The target was the signal transduction histidine kinase dimerisation/phosphoacceptor domain-containing protein from Verrucomicrobiota.

Target sequence, possibly a single domain: MSDAGRQRKSRTASDAGRSISHDELAQLQKKFSEIKHSINNALAVMMALSEMSQRRPDYAEKLATNVLTKAPQIVSSLQEFTQALNEKAGITPEGVADPGR

Starting nanobody, numbered sequentially along the chain: DVQLVESGGGLVQAGGSLRLSCAASGFTYDDYFDYWGRQAPGKGREWVSGIDSKGSWKAYASSVKGRFTISRDNAKNTLYLQMNNLKPEDTALYYCARIEGDDDDVWAFADIHWGQGTQVTVSS

The predicted pose of the binder on its target:
């Protein structure tokens, strides 16, 4: 039965110099799902504050401060995922200080 | 642990009424805003109605204004959505959400908490 047990988790990223198992890829998908959930929640708060601010001017200030806080958090979450993806795939990671203009 | 639990969904014929409830527990902040949203099959989420923590400000999406009424009973920590004159296009998963402010500024770190939703199906 060893032939029937061929592991799907042996799939590799080509030219990366390192193997990514199926289980490692599933872990990355789970991590991406968590980051997507976090970003969607931040956007939902911004949308709700925008709706409220159309009728209550004091909510416009809450919207502005929330955007100034949450936008950097979104950027950081995406940077963390990119680093995790590159490490799992054996790809040279994009630098955190990359001027990436 | 904070929790929002919806109830009151079900199957109803067009023209009928339903009242949804959202029981809140575990929340400690007094500065917050609640709302009902819905998601129809194969569609994005739609904001339906919102209410502030005192119940003094309410708002409705144009598609439901005049038919739906949001309210709250703070003694029971419960949010309500009375839905009248229901139409097949009101069929959706209805969920409540709470956006809490934070304790030291103007909501810079406001966060959102979701209920799991309750299904409403309106047959023609």
């Amino acid at each position: 039965m060893s032939d029937a047990g061929r592991q799907r988790k042996s799939r590799t990223a080509s030219d990366a110099g390192r193997s990514i198992s199926h289980d490692e890829l599933a872990q990355l998908q789970k991590k991406f799902s968590e980051i997507k959930h976090s970003i969607n929640n931040a956007l939902a708060v911004m949308m709700a504050l925008s709706e409220m601010s159309q009728r209550r001017p004091d909510y416009a200030e809450k919207l502005a401060t929330n955007v100034l806080t949450k936008a950097p958090q979104i950027v950081s979450s995406l940077q963390e995922f990119t680093q995790a993806l590159n490490e799992k795939a054996g790809i040279t990671p994009e630098g955190v200080a990359d001027p990436g203009r | 642990d904070v929790q929002l639990v919806e109830s009151g969904g079900g199957l109803v014929q067009a023209g009928g009424s339903l009242r949804l409830s959202c029981a809140a527990s575990g929340f400690t902040y007094d500065d917050y805003f609640d709302y009902w949203g819905r998601q129809a099959p194969g569609k994005g989420r739609e904001w339906v109605s919102g209410i502030d923590s005192k119940g003094s400000w309410k708002a409705y999406a144009s598609s439901v204004k005049g038919r739906f009424t949001i309210s709250r009973d703070n003694a029971k920590n419960t949010l309500y959505l009375q839905m009248n004159n229901l139409k097949p296009e009101d069929t959706a998963l209805y969920y409540c959400a709470r956006i809490e402010g934070d304790d030291d500024d103007v909501w810079a770190f406001a966060d959102i908490h979701w209920g799991q939703g309750t299904q409403v199906t309106v047959s023609s």

All structures and binding effects described here were predicted by computer, and none was measured in an experiment.

## Step 1: Trp107 and Ala108

Leucine in place of Trp107 and valine in place of Ala108, both in the nanobody's CDR3, underperformed in silico against the starting design, which remained the baseline. Trp107 had rested against target Leu49 and Lys62, with a backbone hydrogen bond to Asn66, while Ala108 had a backbone bond to target Thr69. The variant could not be placed reliably, so its contacts were unknown.

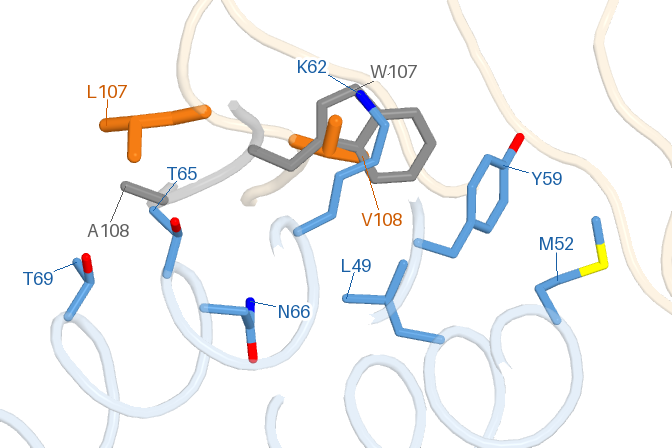
Leucine in place of Trp107 and valine in place of Ala108, with old side chains gray, new ones orange and target residues, including Leu49, Lys62 and Thr69, blue. Here and below, any dashes link polar atoms that lie close in one sampled model; the description keeps to bonds found in a majority of the models.

## Step 2: Phe33 and Phe109

With serine in place of Phe33 in CDR1 and leucine in place of Phe109 in CDR3, predicted affinity fell. The rings had covered target Met52 and Thr69, respectively. Losing nonpolar surface may have mattered, but no dependable complex emerged to show it.

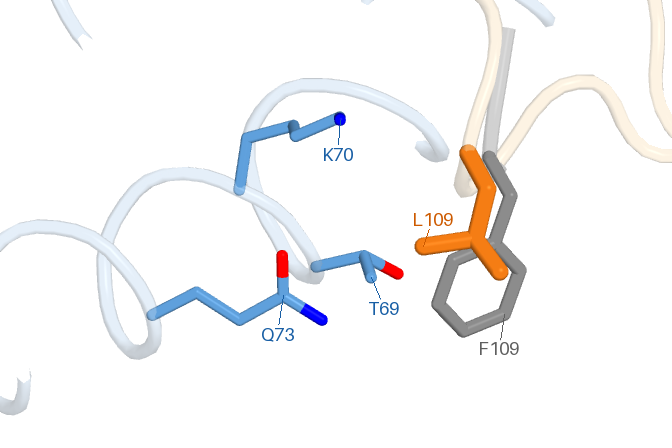
Leucine in place of Phe109, near target Thr69, Lys70 and Gln73.

## Step 3: Phe33 and Val106

Tryptophan in place of Phe33 and phenylalanine in place of CDR3's Val106 were together inferior by the score. The original residues had leaned on target Met52 and Thr65. Both replacements added bulk and might have crowded the helix, although the variant's position was too uncertain to tell.

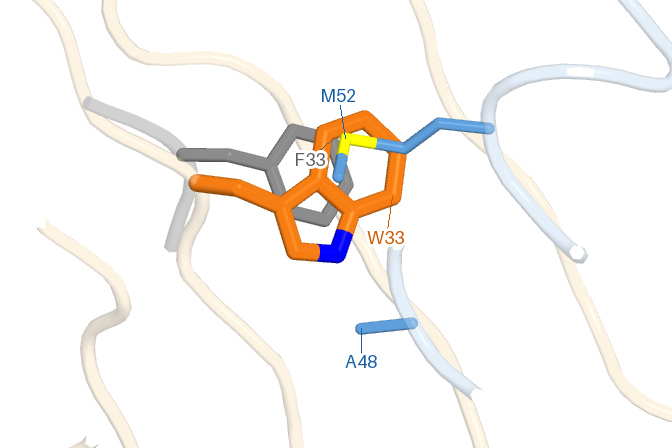
Tryptophan in place of Phe33, beside target Ala48 and Met52.

## Step 4: Tyr35 and Trp107

Tryptophan in place of Tyr35 in CDR1, with phenylalanine in place of Trp107, lowered predicted affinity. Tyr35 had lain against target Ala48, and Trp107 against target Leu49 and Lys62. Keeping both positions aromatic was not enough to preserve a credible binding arrangement.

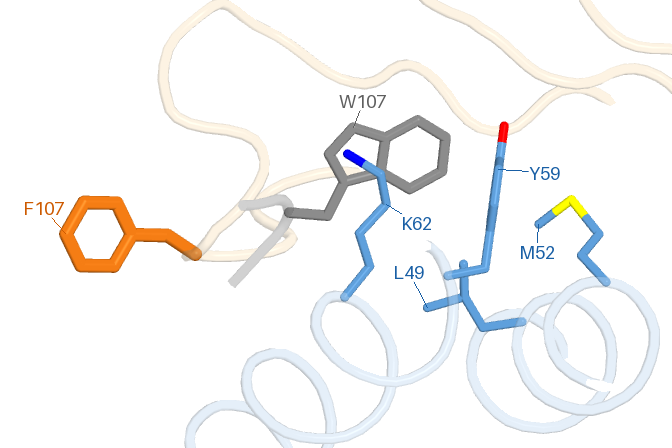
Phenylalanine in place of Trp107, overlaid on the baseline's pose among target Leu49, Met52, Tyr59 and Lys62.

## Step 5: Trp57 and Ile112

A variant with aspartate in place of Trp57 in CDR2 and leucine in place of Ile112 in CDR3 underperformed in silico. Trp57 had spanned target Met52, Arg55 and Arg56, and Ile112 had met target Asn41 and Val45. Aspartate can pair with arginine, but there was no trustworthy structure in which to look for such a pair.

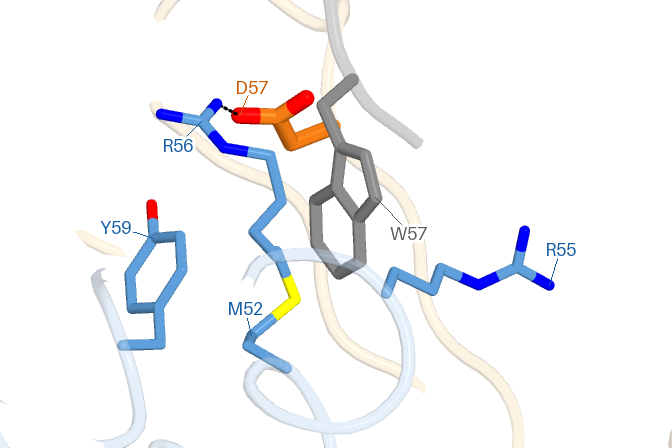
Aspartate in place of Trp57, near target Met52, Arg55 and Arg56.

## Step 6: Trp57 and Trp107

Aspartate went in place of both Trp57 and Trp107, and predicted affinity dropped. The nanobody's placement was again unresolved. Small, charged groups were probably poor substitutes for broad rings beside nonpolar target residues such as Leu49.

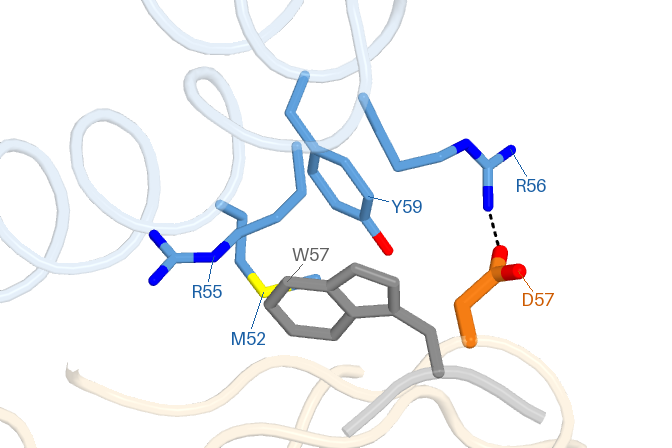
Aspartate in place of Trp57, with target Met52, Arg55, Arg56 and Tyr59.

## Step 7: Phe33 and Lys58

Leucine in place of Phe33, with threonine in place of Lys58 in CDR2, outperformed the starting design in silico and became the baseline. Whereas Phe33 had engaged only target Met52, Leu33 also reached Ala48 and Tyr59. Lys58 had made no consistent contact, and Thr58 merely grazed target Arg55. A branched aliphatic side chain may have fitted this nonpolar patch better than a flat ring, though neither replacement was tested alone.

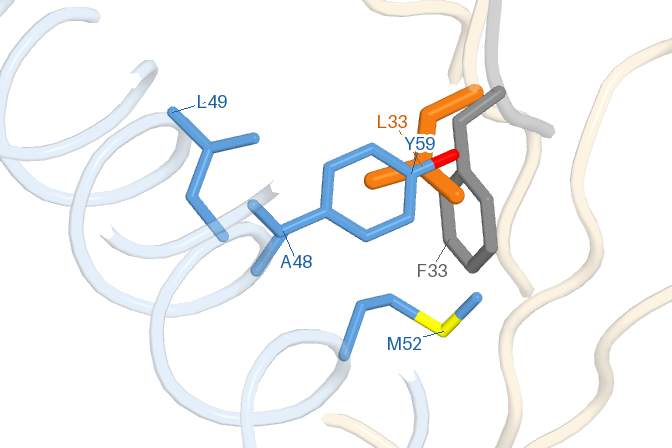
Leucine in place of Phe33, among target Ala48, Leu49, Met52 and Tyr59.

## Step 8: Gly50 and Asp52

In CDR2, proline in place of Gly50 and serine in place of Asp52 proved inferior by the score. Pro50 settled against target Met52, but Ser52 gave up the salt bridge to target Arg56. Elsewhere, new packing on target Arg55 and Thr65 came with the loss of Tyr35's contact with target Ala48 and Asp105's backbone bond to target Lys62. The added packing apparently did not repay these losses.

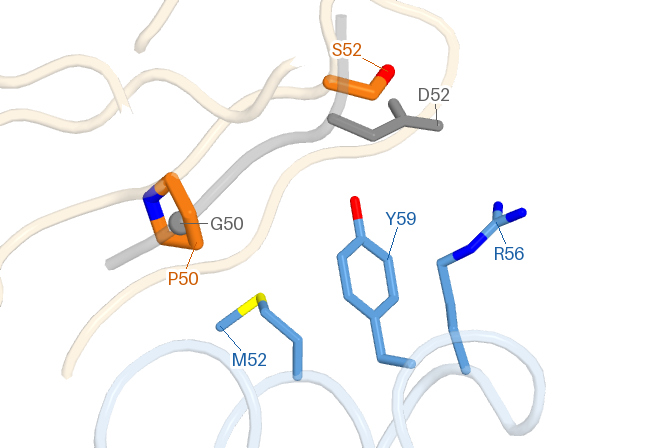
Serine in place of Asp52 and proline in place of Gly50, near target Met52, Arg56 and Tyr59.

## Step 9: Tyr35 and Phe109

With methionine in place of Tyr35 and asparagine in place of Phe109, predicted affinity rose, and both were carried forward. The rings' packing on target Ala48 and Thr69 gave way to glancing contacts, which for Asn109 extended to target Asn66, Lys70 and Gln73. The nanobody's Asp31 gained a salt bridge to target Lys62. An amide may have suited that polar stretch of helix, but the lighter contacts did not clearly explain the gain.

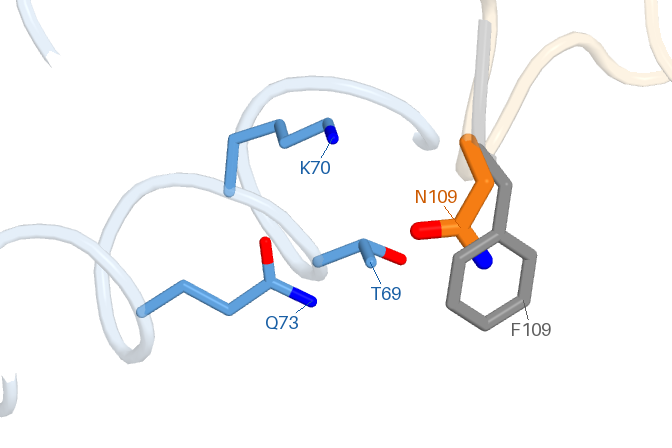
Asparagine in place of Phe109, beside target Thr69, Lys70 and Gln73.

## Step 10: Asp52 and Trp57

Glycine in place of Asp52 and tyrosine in place of Trp57 left predicted affinity essentially unchanged, so the baseline stood. The salt bridge to target Arg56 disappeared, but Tyr57 kept the packing on that arginine and added a hydrogen bond, perhaps in compensation. The nanobody's Ala59 also met target Met52, while CDR3 lost backbone bonds to target Lys62 and Thr65.

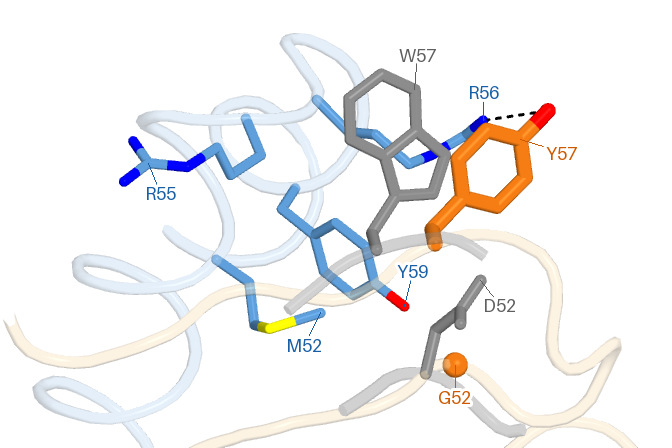
Tyrosine in place of Trp57 and glycine in place of Asp52, near target Met52, Arg55 and Arg56.

## Step 11: Trp57 and Ile112

Aspartate in place of Trp57 and leucine in place of Ile112, now applied to the current baseline, underperformed in silico. Asp57 formed a salt bridge with target Arg56, and Leu112 kept target Val45 while trading Asn41 for Ala44. However, Asp31 and Asp105 lost their bonds to target Lys62, and Leu33 parted from target Tyr59. An attractive local charge pair did not guarantee a better interface overall.

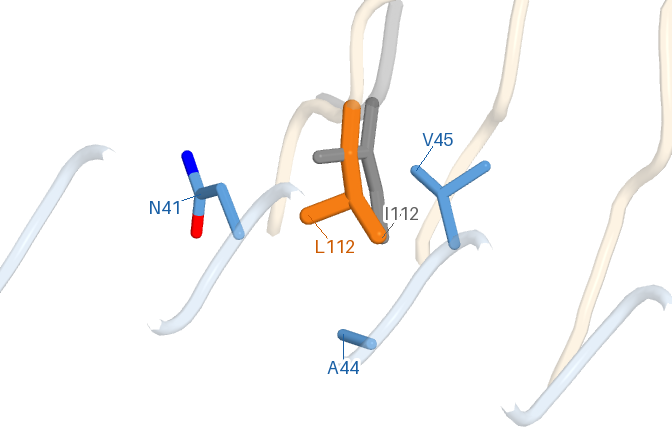
Leucine in place of Ile112, beside target Asn41, Ala44 and Val45.

## Step 12: Trp57 and Val106

Serine in place of both Trp57 and Val106 was superior by the score and set a new baseline. Trp57 had pressed on target Arg56, whereas Ser57 only brushed it, along with Met52 and Arg55. Ser106 kept the backbone bond to target Thr65 without valine's packing. Asp31's bridge to target Lys62 and Leu33's contact with target Tyr59 also lapsed, so the contacts did not account for the improvement.

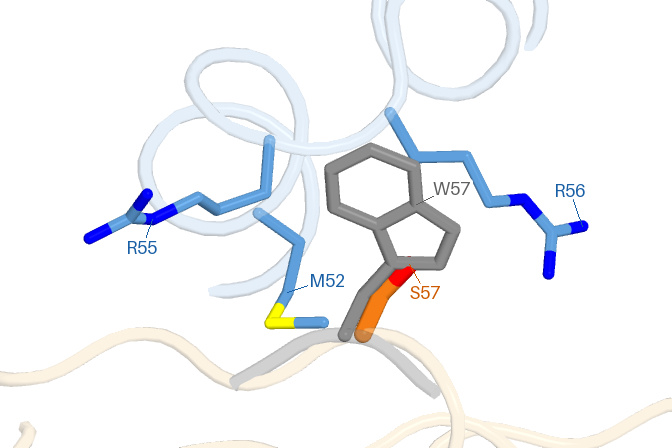
Serine in place of Trp57, near target Met52, Arg55 and Arg56.

## Step 13: Ser57 and Asn109

When tryptophan went in place of Ser57 and glycine in place of Asn109, predicted affinity fell. Trp57 lay against target Arg55 and Arg56, which serine had only skimmed, while Gly109 lost the faint contacts with target Thr69 and Gln73. Glycine may have loosened CDR3, or the bulky ring may have been unfavorable; this step could not separate the two.

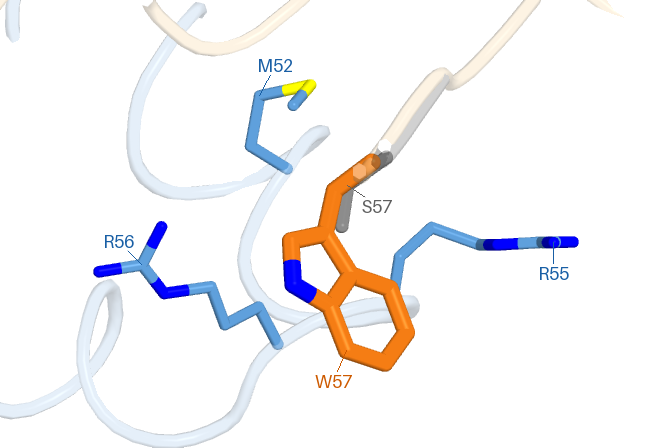
Tryptophan in place of Ser57, near target Met52, Arg55 and Arg56.

## Step 14: Ser106 and Ala110

Valine in place of Ser106 and glycine in place of Ala110 gave a design inferior by the score. Gly110 kept alanine's light contacts, but Val106 had no lasting hold on target Thr65. Asp105 lost its backbone bond and salt bridge to target Lys62, and Ala108 its backbone bond to target Asn66. Losses along neighboring residues suggested that CDR3 had shifted against the helix.

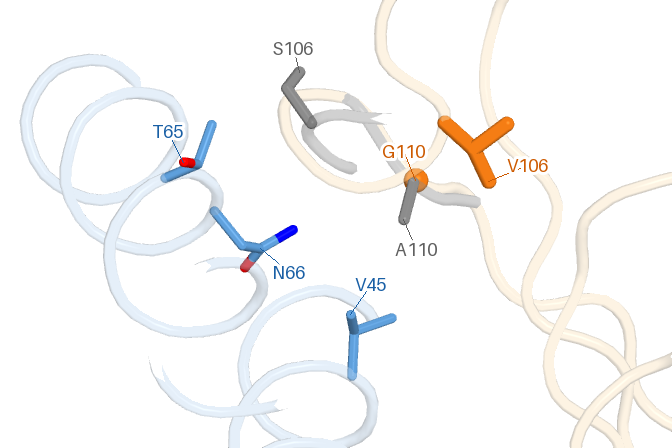
Glycine in place of Ala110 and valine in place of Ser106, with target Val45, Thr65 and Asn66.

## Step 15: Ser106 and Trp107

Valine in place of Ser106, paired with leucine in place of Trp107, underperformed in silico. Val106 again lacked the bond to target Thr65. Leu107 retained target Lys62 and Asn66 but no longer reached Leu49 or Tyr59, plausibly because it was smaller. New contacts elsewhere, with target Arg56 and Thr69, did not make up the difference.

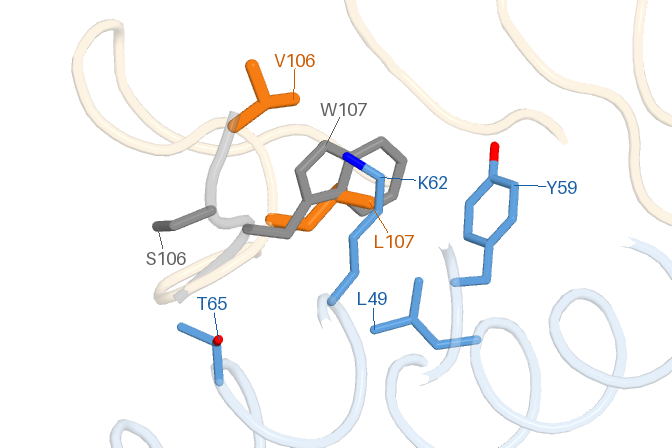
Leucine in place of Trp107 and valine in place of Ser106, among target Leu49, Tyr59, Lys62 and Thr65.

## Step 16: Gly50 and Ala110

Valine in place of both Gly50 and Ala110 was about level with the baseline by the score and was not kept. Val50 made fuller contact with target Met52, while Val110, like alanine, only skirted target Val45, Asn66 and Lys70. CDR1 and CDR2 gained further packing, but framework Trp47 and Trp114 lost theirs on target Ala48 and Ala44, respectively. These changes may have canceled out.

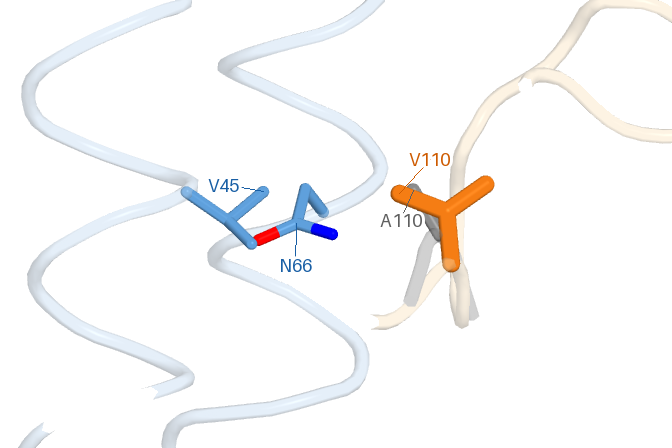
Valine in place of Ala110, near target Val45 and Asn66.

## The resulting design

The best design overall came from step 12: DVQLVESGGGLVQAGGSLRLSCAASGFTYDDYLDMWGRQAPGKGREWVSGIDSKGSSTAYASSVKGRFTISRDNAKNTLYLQMNNLKPEDTALYYCARIEGDDDDSWANADIHWGQGTQVTVSS

It carried Leu33, Met35, Ser57, Thr58, Ser106 and Asn109, and it far outperformed the starting nanobody in silico. Its interface was predicted with moderate confidence.

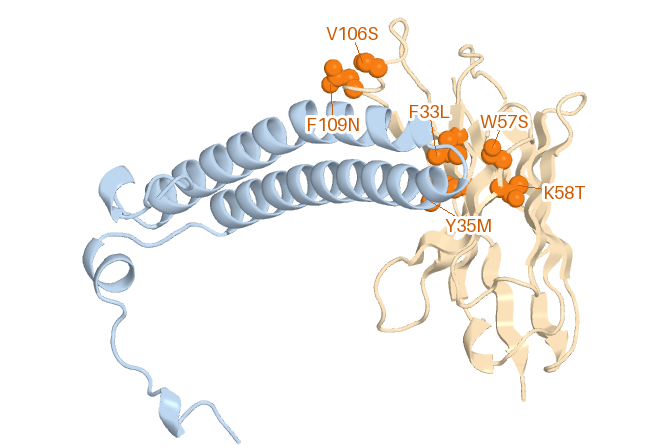
The whole final complex, with the target pale blue, the nanobody pale orange and side chains that differ from the start as orange spheres.

## What the predictions favored

The predictions favored nonpolar cover for the target's helices: Leu33 on target Ala48 and Met52, and the large ring of Trp107 on target Leu49, Tyr59 and Lys62. Ile99 and Ile112 covered target Val45. From the framework, Trp47 lay on target Met47, Ala48 and Glu51, and Trp114 hydrogen-bonded to target Asn41.

Around this core, the favored design paired acidic Asp52 and Asp105 with target Arg56 and Lys62, and ran backbone hydrogen bonds from nanobody residues 105 to 108 to target Lys62, Thr65 and Asn66. Small, neutral polar side chains served at nanobody positions 57, 106 and 109, and flexible methionine at 35.

The predictions disfavored variants that replaced Trp107, put serine or tryptophan at 33 or aspartate at 57, introduced glycine at 109 or 110, or removed Asp52 without giving target Arg56 another polar partner. Because every step changed two residues, each of these preferences remained an inference from paired replacements.